The target is a DUF4426 domain-containing protein from Gammaproteobacteria.

Target sequence: MALPAFAGGSINSGNYVLHYSAVNSLQIPQAVADSNGIDRAGDTAIVMITLQKPTSDAPLNAVPADVTGSARSLMGERKTLSFKRVENAGSVYALAPVAIEDEQTLTFDLNVRAADGRATIPVQFNQTFYTR

Starting minibinder: SFSYNSLDFLFDEMNDDVFDFLEDNFESEQEAISFLMLFRMQYSGPELRAMSEEEILERLEEFLEEFQEGRQ

All structures and binding effects here are computed predictions, not measurements.

Q: What happens to predicted affinity for the target when R71K is introduced into the binder?

A: Predicted affinity holds steady. R71, in the binder's fourth helix, only grazes target A5, F6 and Q27. Lysine keeps the positive charge and rests against F6, while binder M41 loses a backbone hydrogen bond to target Y93. The starting design remains the current lead.

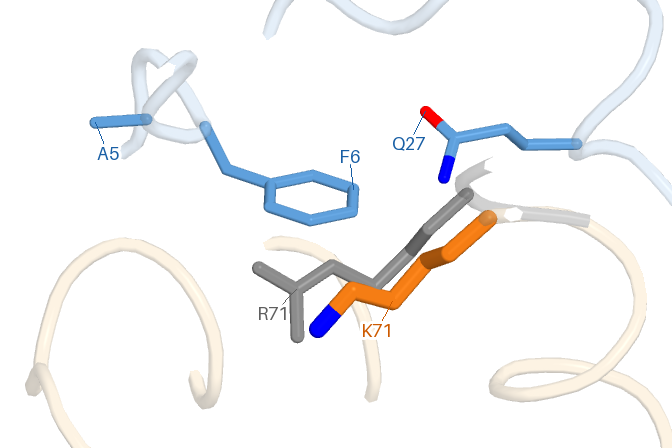
R71K beside target A5, F6 and Q27, with the old side chain in gray, the new one in orange and target residues in blue. In every panel, a dashed line is a polar contact in that particular model; the description keeps to bonds found in a majority of the models.

Q: Does R40F weaken predicted binding?

A: Yes, modelled binding is weaker. R40, in the binder's second helix, hydrogen-bonds to target S91. Phenylalanine's side chain cannot do this, and the residue makes a backbone hydrogen bond to target Y93 instead. Either the lost bond or the rigid, nonpolar ring could be responsible. The mutation is dropped.

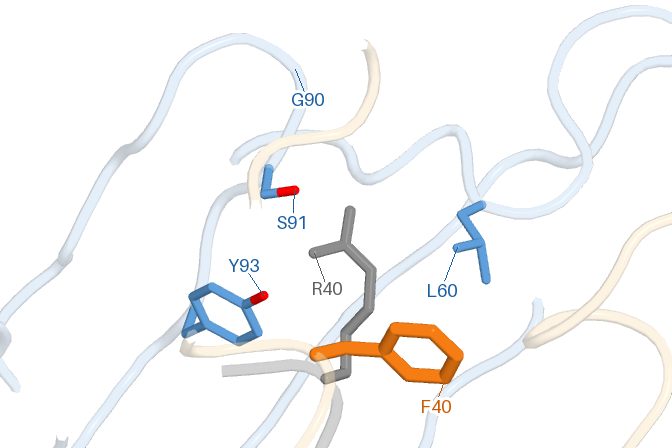
R40F with target L60, G90, S91 and Y93.

Q: Which better describes the Q30E, M41L, F67Y variant: a stronger predicted binder than the current lead, or a weaker one?

A: Neither; it is predicted to bind equivalently. In the second helix, E30 keeps the contact with target G8. L41 retains target V32, Y93 and a backbone hydrogen bond to N88, but loses L95 and the bond to Y93. In the fourth helix, Y67 meets target F6 as phenylalanine did. The chemistry is largely conserved, though opposing effects could be cancelling. None of the mutations is kept.

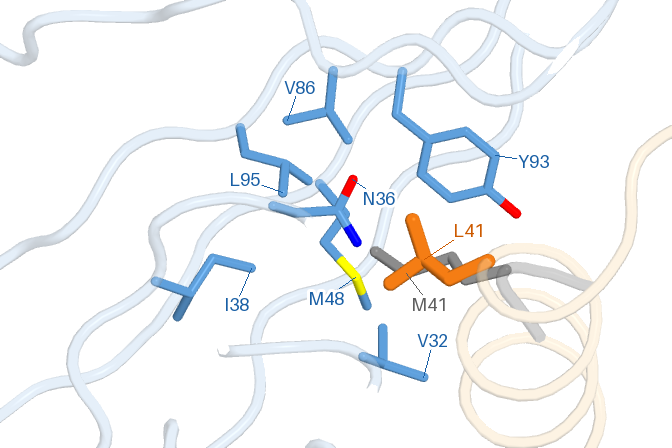
M41L among target V32, N36, I38, M48, V86, Y93 and L95.

Q: Do Q30T, M37W and Q72Y together cost us anything in predicted binding?

A: Yes, the predicted loss is large, and no reliable bound arrangement emerges. Binder Q30 lay against target G8, and the terminal Q72 had no lasting contact. M37, in the second helix, nestled among target H19, Y20, S21, M48 and I49. A bulky tryptophan may not fit where flexible methionine does, but this trial cannot isolate the cause. The variant is discarded.

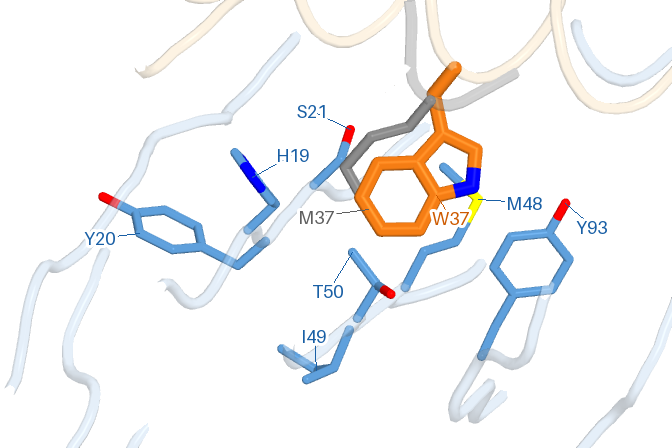
M37W with target H19, Y20, S21, M48, I49 and T50.

Q: How does predicted affinity respond to L10R?

A: Predicted affinity falls. L10, in the binder's opening loop, brushes target L60, whereas arginine finds no stable partner. Binder F9 gains contact with L60, but binder D12 leaves target P59 and binder E31 leaves target F6. A charge in place of leucine may unsettle the loop. The current lead stands.

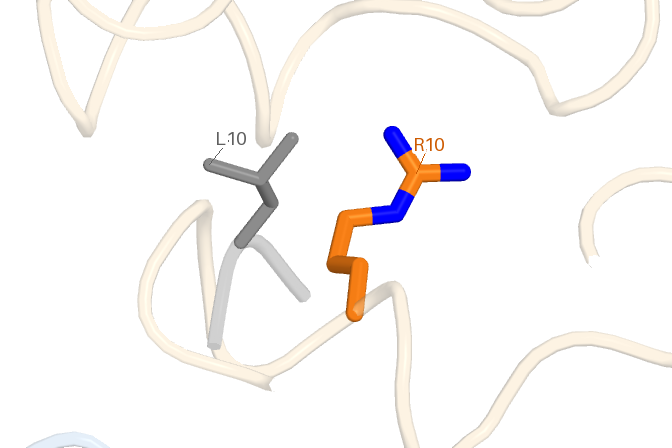
L10R, with the old binder laid onto the new pose and no target residue near enough to draw.

Q: Is the binder expected to bind more weakly with F9N, D20R and Q30E?

A: No, predicted binding is essentially unchanged. In the opening loop, N9 trades contact with target H19 for V17 and keeps the backbone hydrogen bond to target Q52, which needs no particular side chain. Position 20, in the first helix, stays off the target, and E30 touches target A7 as well as G8. The mutations are not retained.

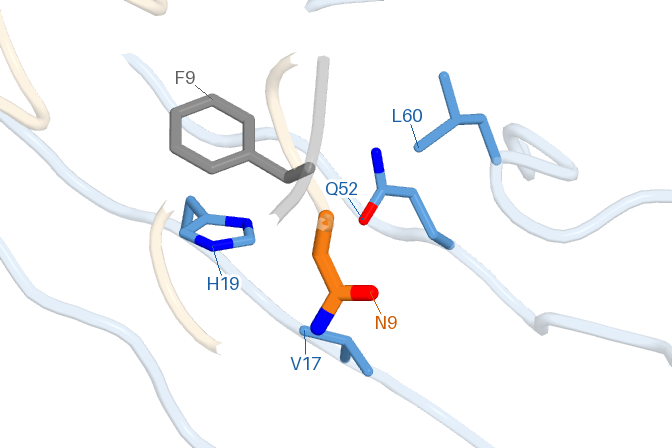
F9N near target V17, H19, Q52 and L60.

Q: Is the M41V variant predicted to be stronger or weaker than the current lead?

A: It is a weaker predicted binder. Valine still touches target V32 and Y93 and keeps the backbone bond to N88, but gives up L95 and the bond to Y93. Leucine lost those too in a neutral trial, so they are an incomplete explanation. Valine's shorter reach and lower preference for helices may be the difference. M41 stays.

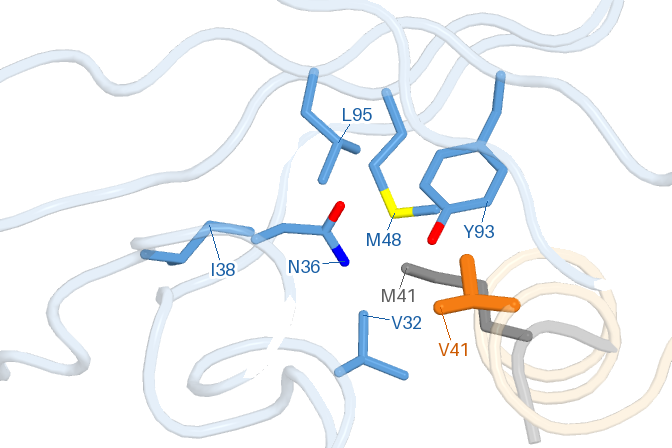
M41V among target V32, N36, I38, M48, Y93 and L95.

Q: Is there a predicted binding cost to F11R, Q30E and F67S?

A: Yes, some predicted binding is lost. Loop residue F11 skimmed target L60 and F67 leaned on target F6, but neither replacement keeps its contact. E30 adds a hydrogen bond between its backbone and that of target G8. Since Q30E has appeared in neutral variants, removing one or both aromatic rings is the likelier cause. The set is dropped.

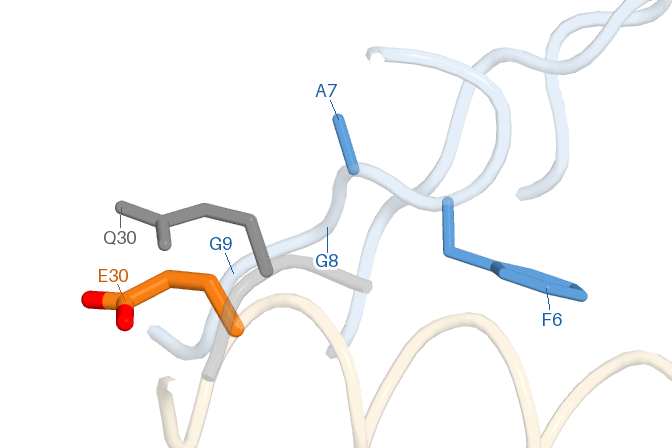
Q30E beside target F6, A7, G8 and G9.

Q: What happens to modelled affinity when S6I, F9H and I33F are introduced?

A: Modelled affinity falls. Binder S6 made a backbone hydrogen bond to target H19, while I6 merely brushes target S10. H9 keeps target H19 and Q52, adding V17 and a hydrogen bond to N12. F33, in the second helix, still covers target G8 and G9, but binder Q30 loses G8 and binder M41 loses target V32. The larger side chains may shift how the binder sits, though no single mutation can be blamed. None is kept.

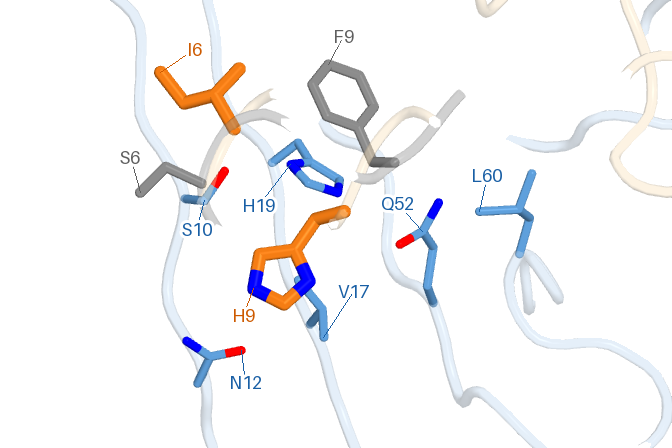
F9H and S6I with target S10, N12, V17, H19, Q52 and L60.

Q: Does R40S make this a weaker predicted binder?

A: No, computed binding is about the same. Serine loses the hydrogen bond to target S91 and makes no lasting contact. That bond therefore looks dispensable, which suggests that R40F suffered from the ring it added. R40 is retained.

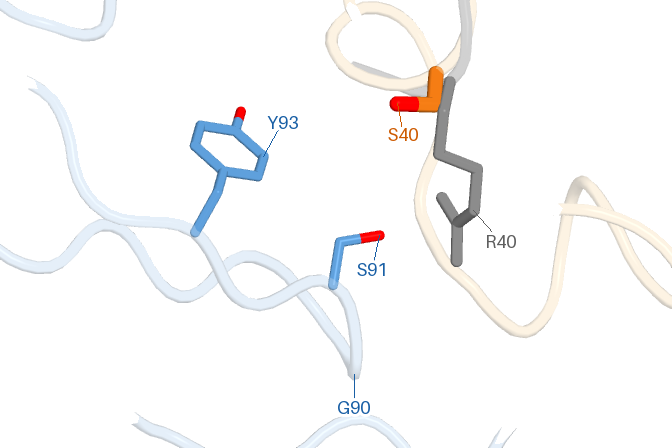
R40S near target G90, S91 and Y93.

Q: Against the current lead, is the F9E variant a stronger or a weaker predicted binder?

A: Neither; predicted binding is equivalent. Like asparagine, glutamate moves from target H19 to V17 while preserving the backbone bond to Q52. With this mutation tested alone, the ring at position 9 appears optional. The current lead is unchanged.

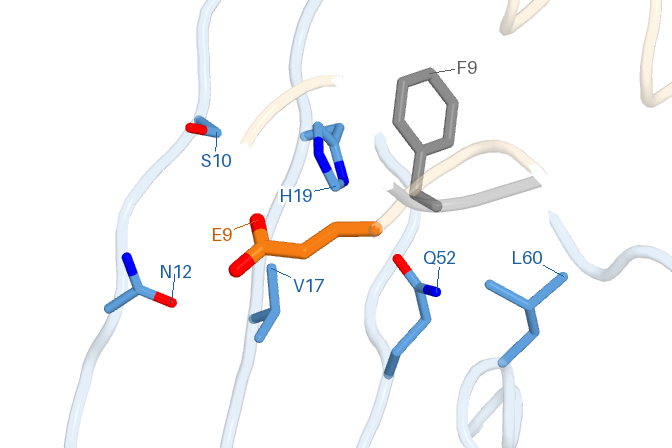
F9E with target S10, N12, V17, H19, Q52 and L60.

Q: Do L10V, Q30E and S34T cost us any predicted binding?

A: No, the design gains predicted binding. V10 still grazes target L60, and E30 still meets target G8. In the second helix, T34 keeps serine's contact with target F6 and hydrogen bond to S21, loses the bond to the A7 backbone, and now presses against S21 and V23. Threonine's extra methyl plausibly fills space while its hydroxyl keeps a partner, but the credit belongs to the set. All three mutations enter the current lead.

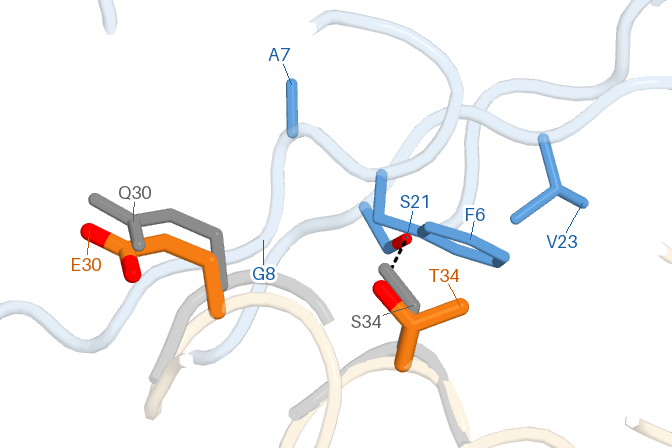
S34T and Q30E with target F6, A7, G8, S21 and V23.

Q: What does F67W do to predicted affinity?

A: Predicted affinity holds steady. Tryptophan lies against target F6 just as phenylalanine did, and its larger ring finds no new partner. Together with the tyrosine variant, this suggests that several aromatics can serve here. F67 stays.

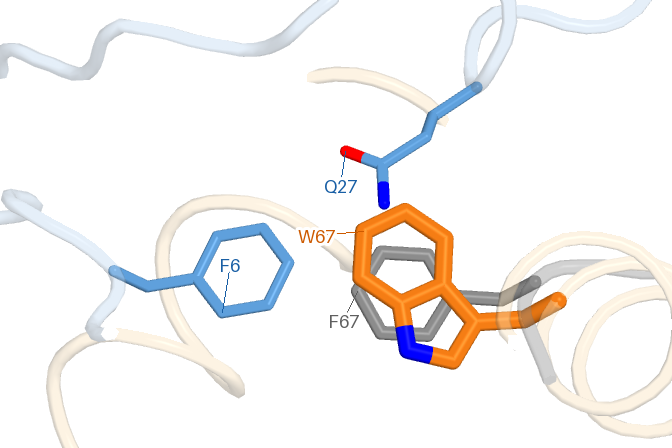
F67W beside target F6 and Q27.

Q: Does M41L on its own weaken the current lead's predicted binding?

A: No, predicted binding is stronger. In this lead, M41 touches only target V32 and Y93. Leucine keeps both, adds N36 and restores the backbone hydrogen bond to N88, while binder R71 settles against target Q27. Leucine is nonpolar, suits a helix and reaches further than valine, which may explain the fit. Its earlier neutral showing came with a different background and companion mutations. M41L joins the current lead.

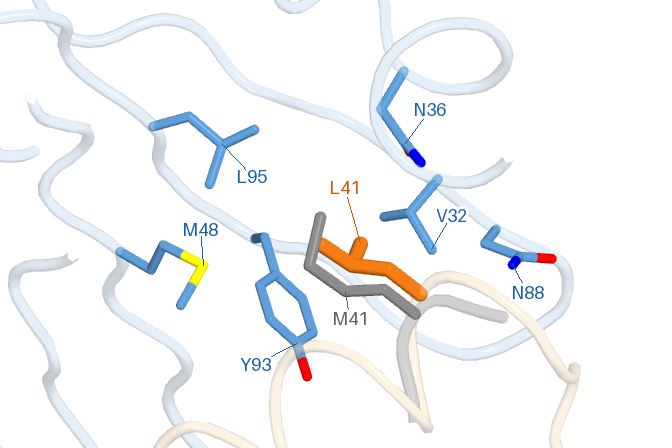
M41L among target V32, N36, M48, N88, Y93 and L95.

Q: Which describes the R71E variant better: stronger predicted binding than the current lead, or weaker?

A: Neither; it is expected to bind equivalently. Glutamate touches target Q27 as arginine did. With lysine also tolerated, charge seems unimportant at this edge of the interface. R71 is retained.

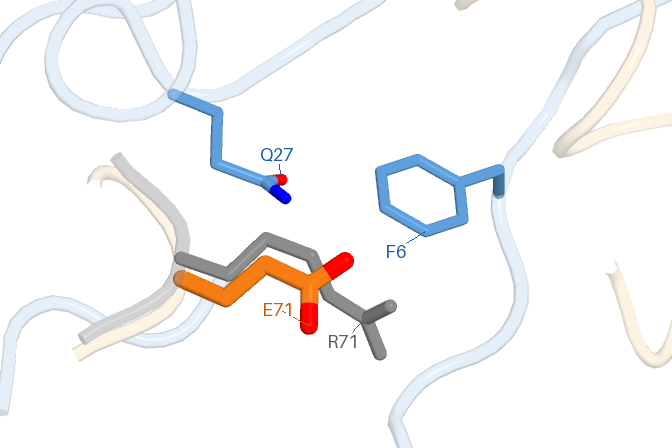
R71E near target F6 and Q27.

Q: Do E30T, I33V and M37P carry a cost in modelled binding?

A: Yes, a large predicted one, and the complex can no longer be modelled with confidence. Binder E30 and I33 covered target G8 and G9. M37 contacted target H19, Y20, M48, I49, T50 and Y93, with a backbone hydrogen bond to Y93. Proline would remove much of that contact and probably distort the helix. However, both variants that replace M37 also carry T30, so its role remains an inference. The variant is discarded.

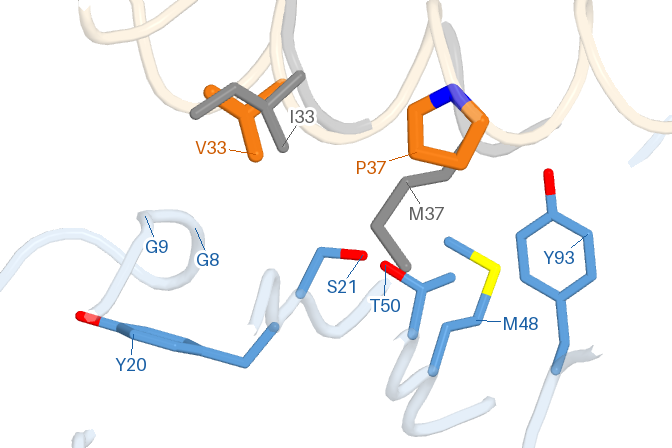
M37P and I33V with target G8, G9, Y20, S21, M48, T50 and Y93.

Q: What happens to computed affinity with Q42A?

A: Computed affinity holds steady. Q42, in the second helix, rests against target V32, which alanine only just reaches. That contact seems to contribute little, perhaps because binder L41 and F63 also cover V32. Q42 stays.

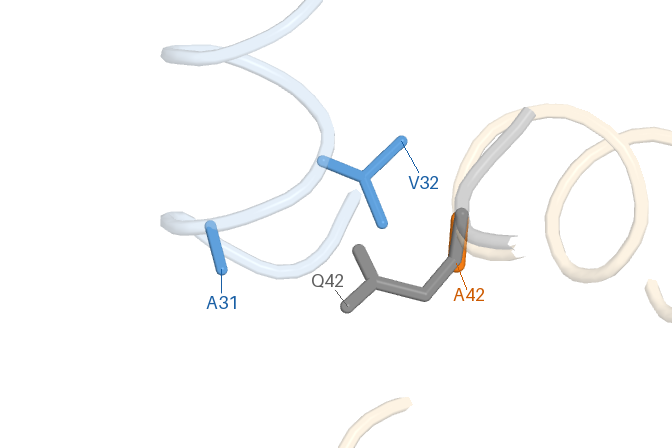
Q42A beside target A31 and V32.

Q: Do L36V, L38F and L41E make this a weaker predicted binder?

A: Yes, predicted binding is far weaker. All three sit in the second helix. V36 loses a faint contact with target Y93, while F38 keeps target I28 and M48 and adds V32. E41 gives up target V32, N36 and the N88 bond, and instead lies against M48 and Y93 with a hydrogen bond to S91. Binder M37 also loses target I49 and Y93. A charge in this largely nonpolar patch is a likely problem, though crowding by F38 may contribute. The set is dropped.

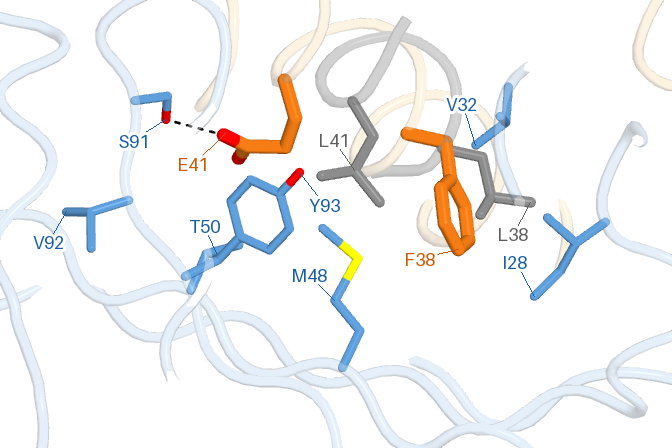
L41E and L38F with target I28, V32, M48, T50, S91, V92 and Y93.

The best design overall carries L10V, Q30E, S34T and M41L. It is predicted to bind far better than the start, with a confidently modelled interface.

Final sequence: SFSYNSLDFVFDEMNDDVFDFLEDNFESEEEAITFLMLFRLQYSGPELRAMSEEEILERLEEFLEEFQEGRQ

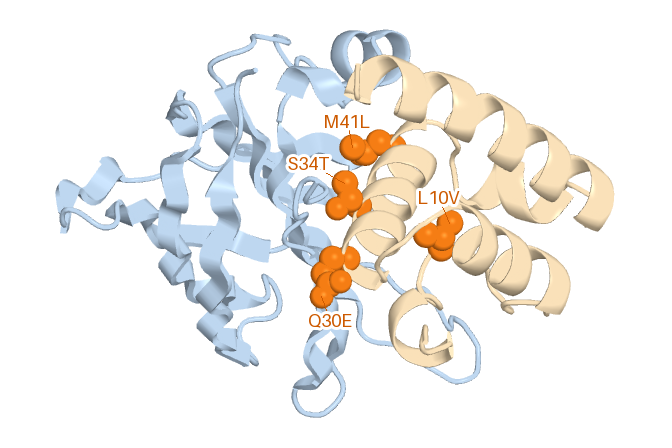
The final complex, with the target in pale blue, the binder in pale orange and side chains that differ from the start as orange spheres.

The predictions favor a binder whose second helix carries the interface with well-fitted, mostly nonpolar side chains. That means methionine at 37 against the target strands around H19, M48 and Y93, leucine at 38 against target I28 and M48, and leucine at 41 against target V32, N36 and Y93. Threonine at 34 offers a hydroxyl to target S21 and nonpolar surface to F6 and V23, although it was never tested alone.

Around this core, the predictions appear to favor an aromatic at binder position 67 for target F6, a small or medium nonpolar residue at 10, and a loop that keeps its backbone bonds to target H19 and Q52. Binder positions 9, 42 and 71 tolerate changes, and 40 accepts serine. The predictions argue against arginine at 10, phenylalanine at 40 and valine at 41. On the less direct evidence of combined mutations, they also discourage tryptophan or proline at 37 and a negative charge at 41.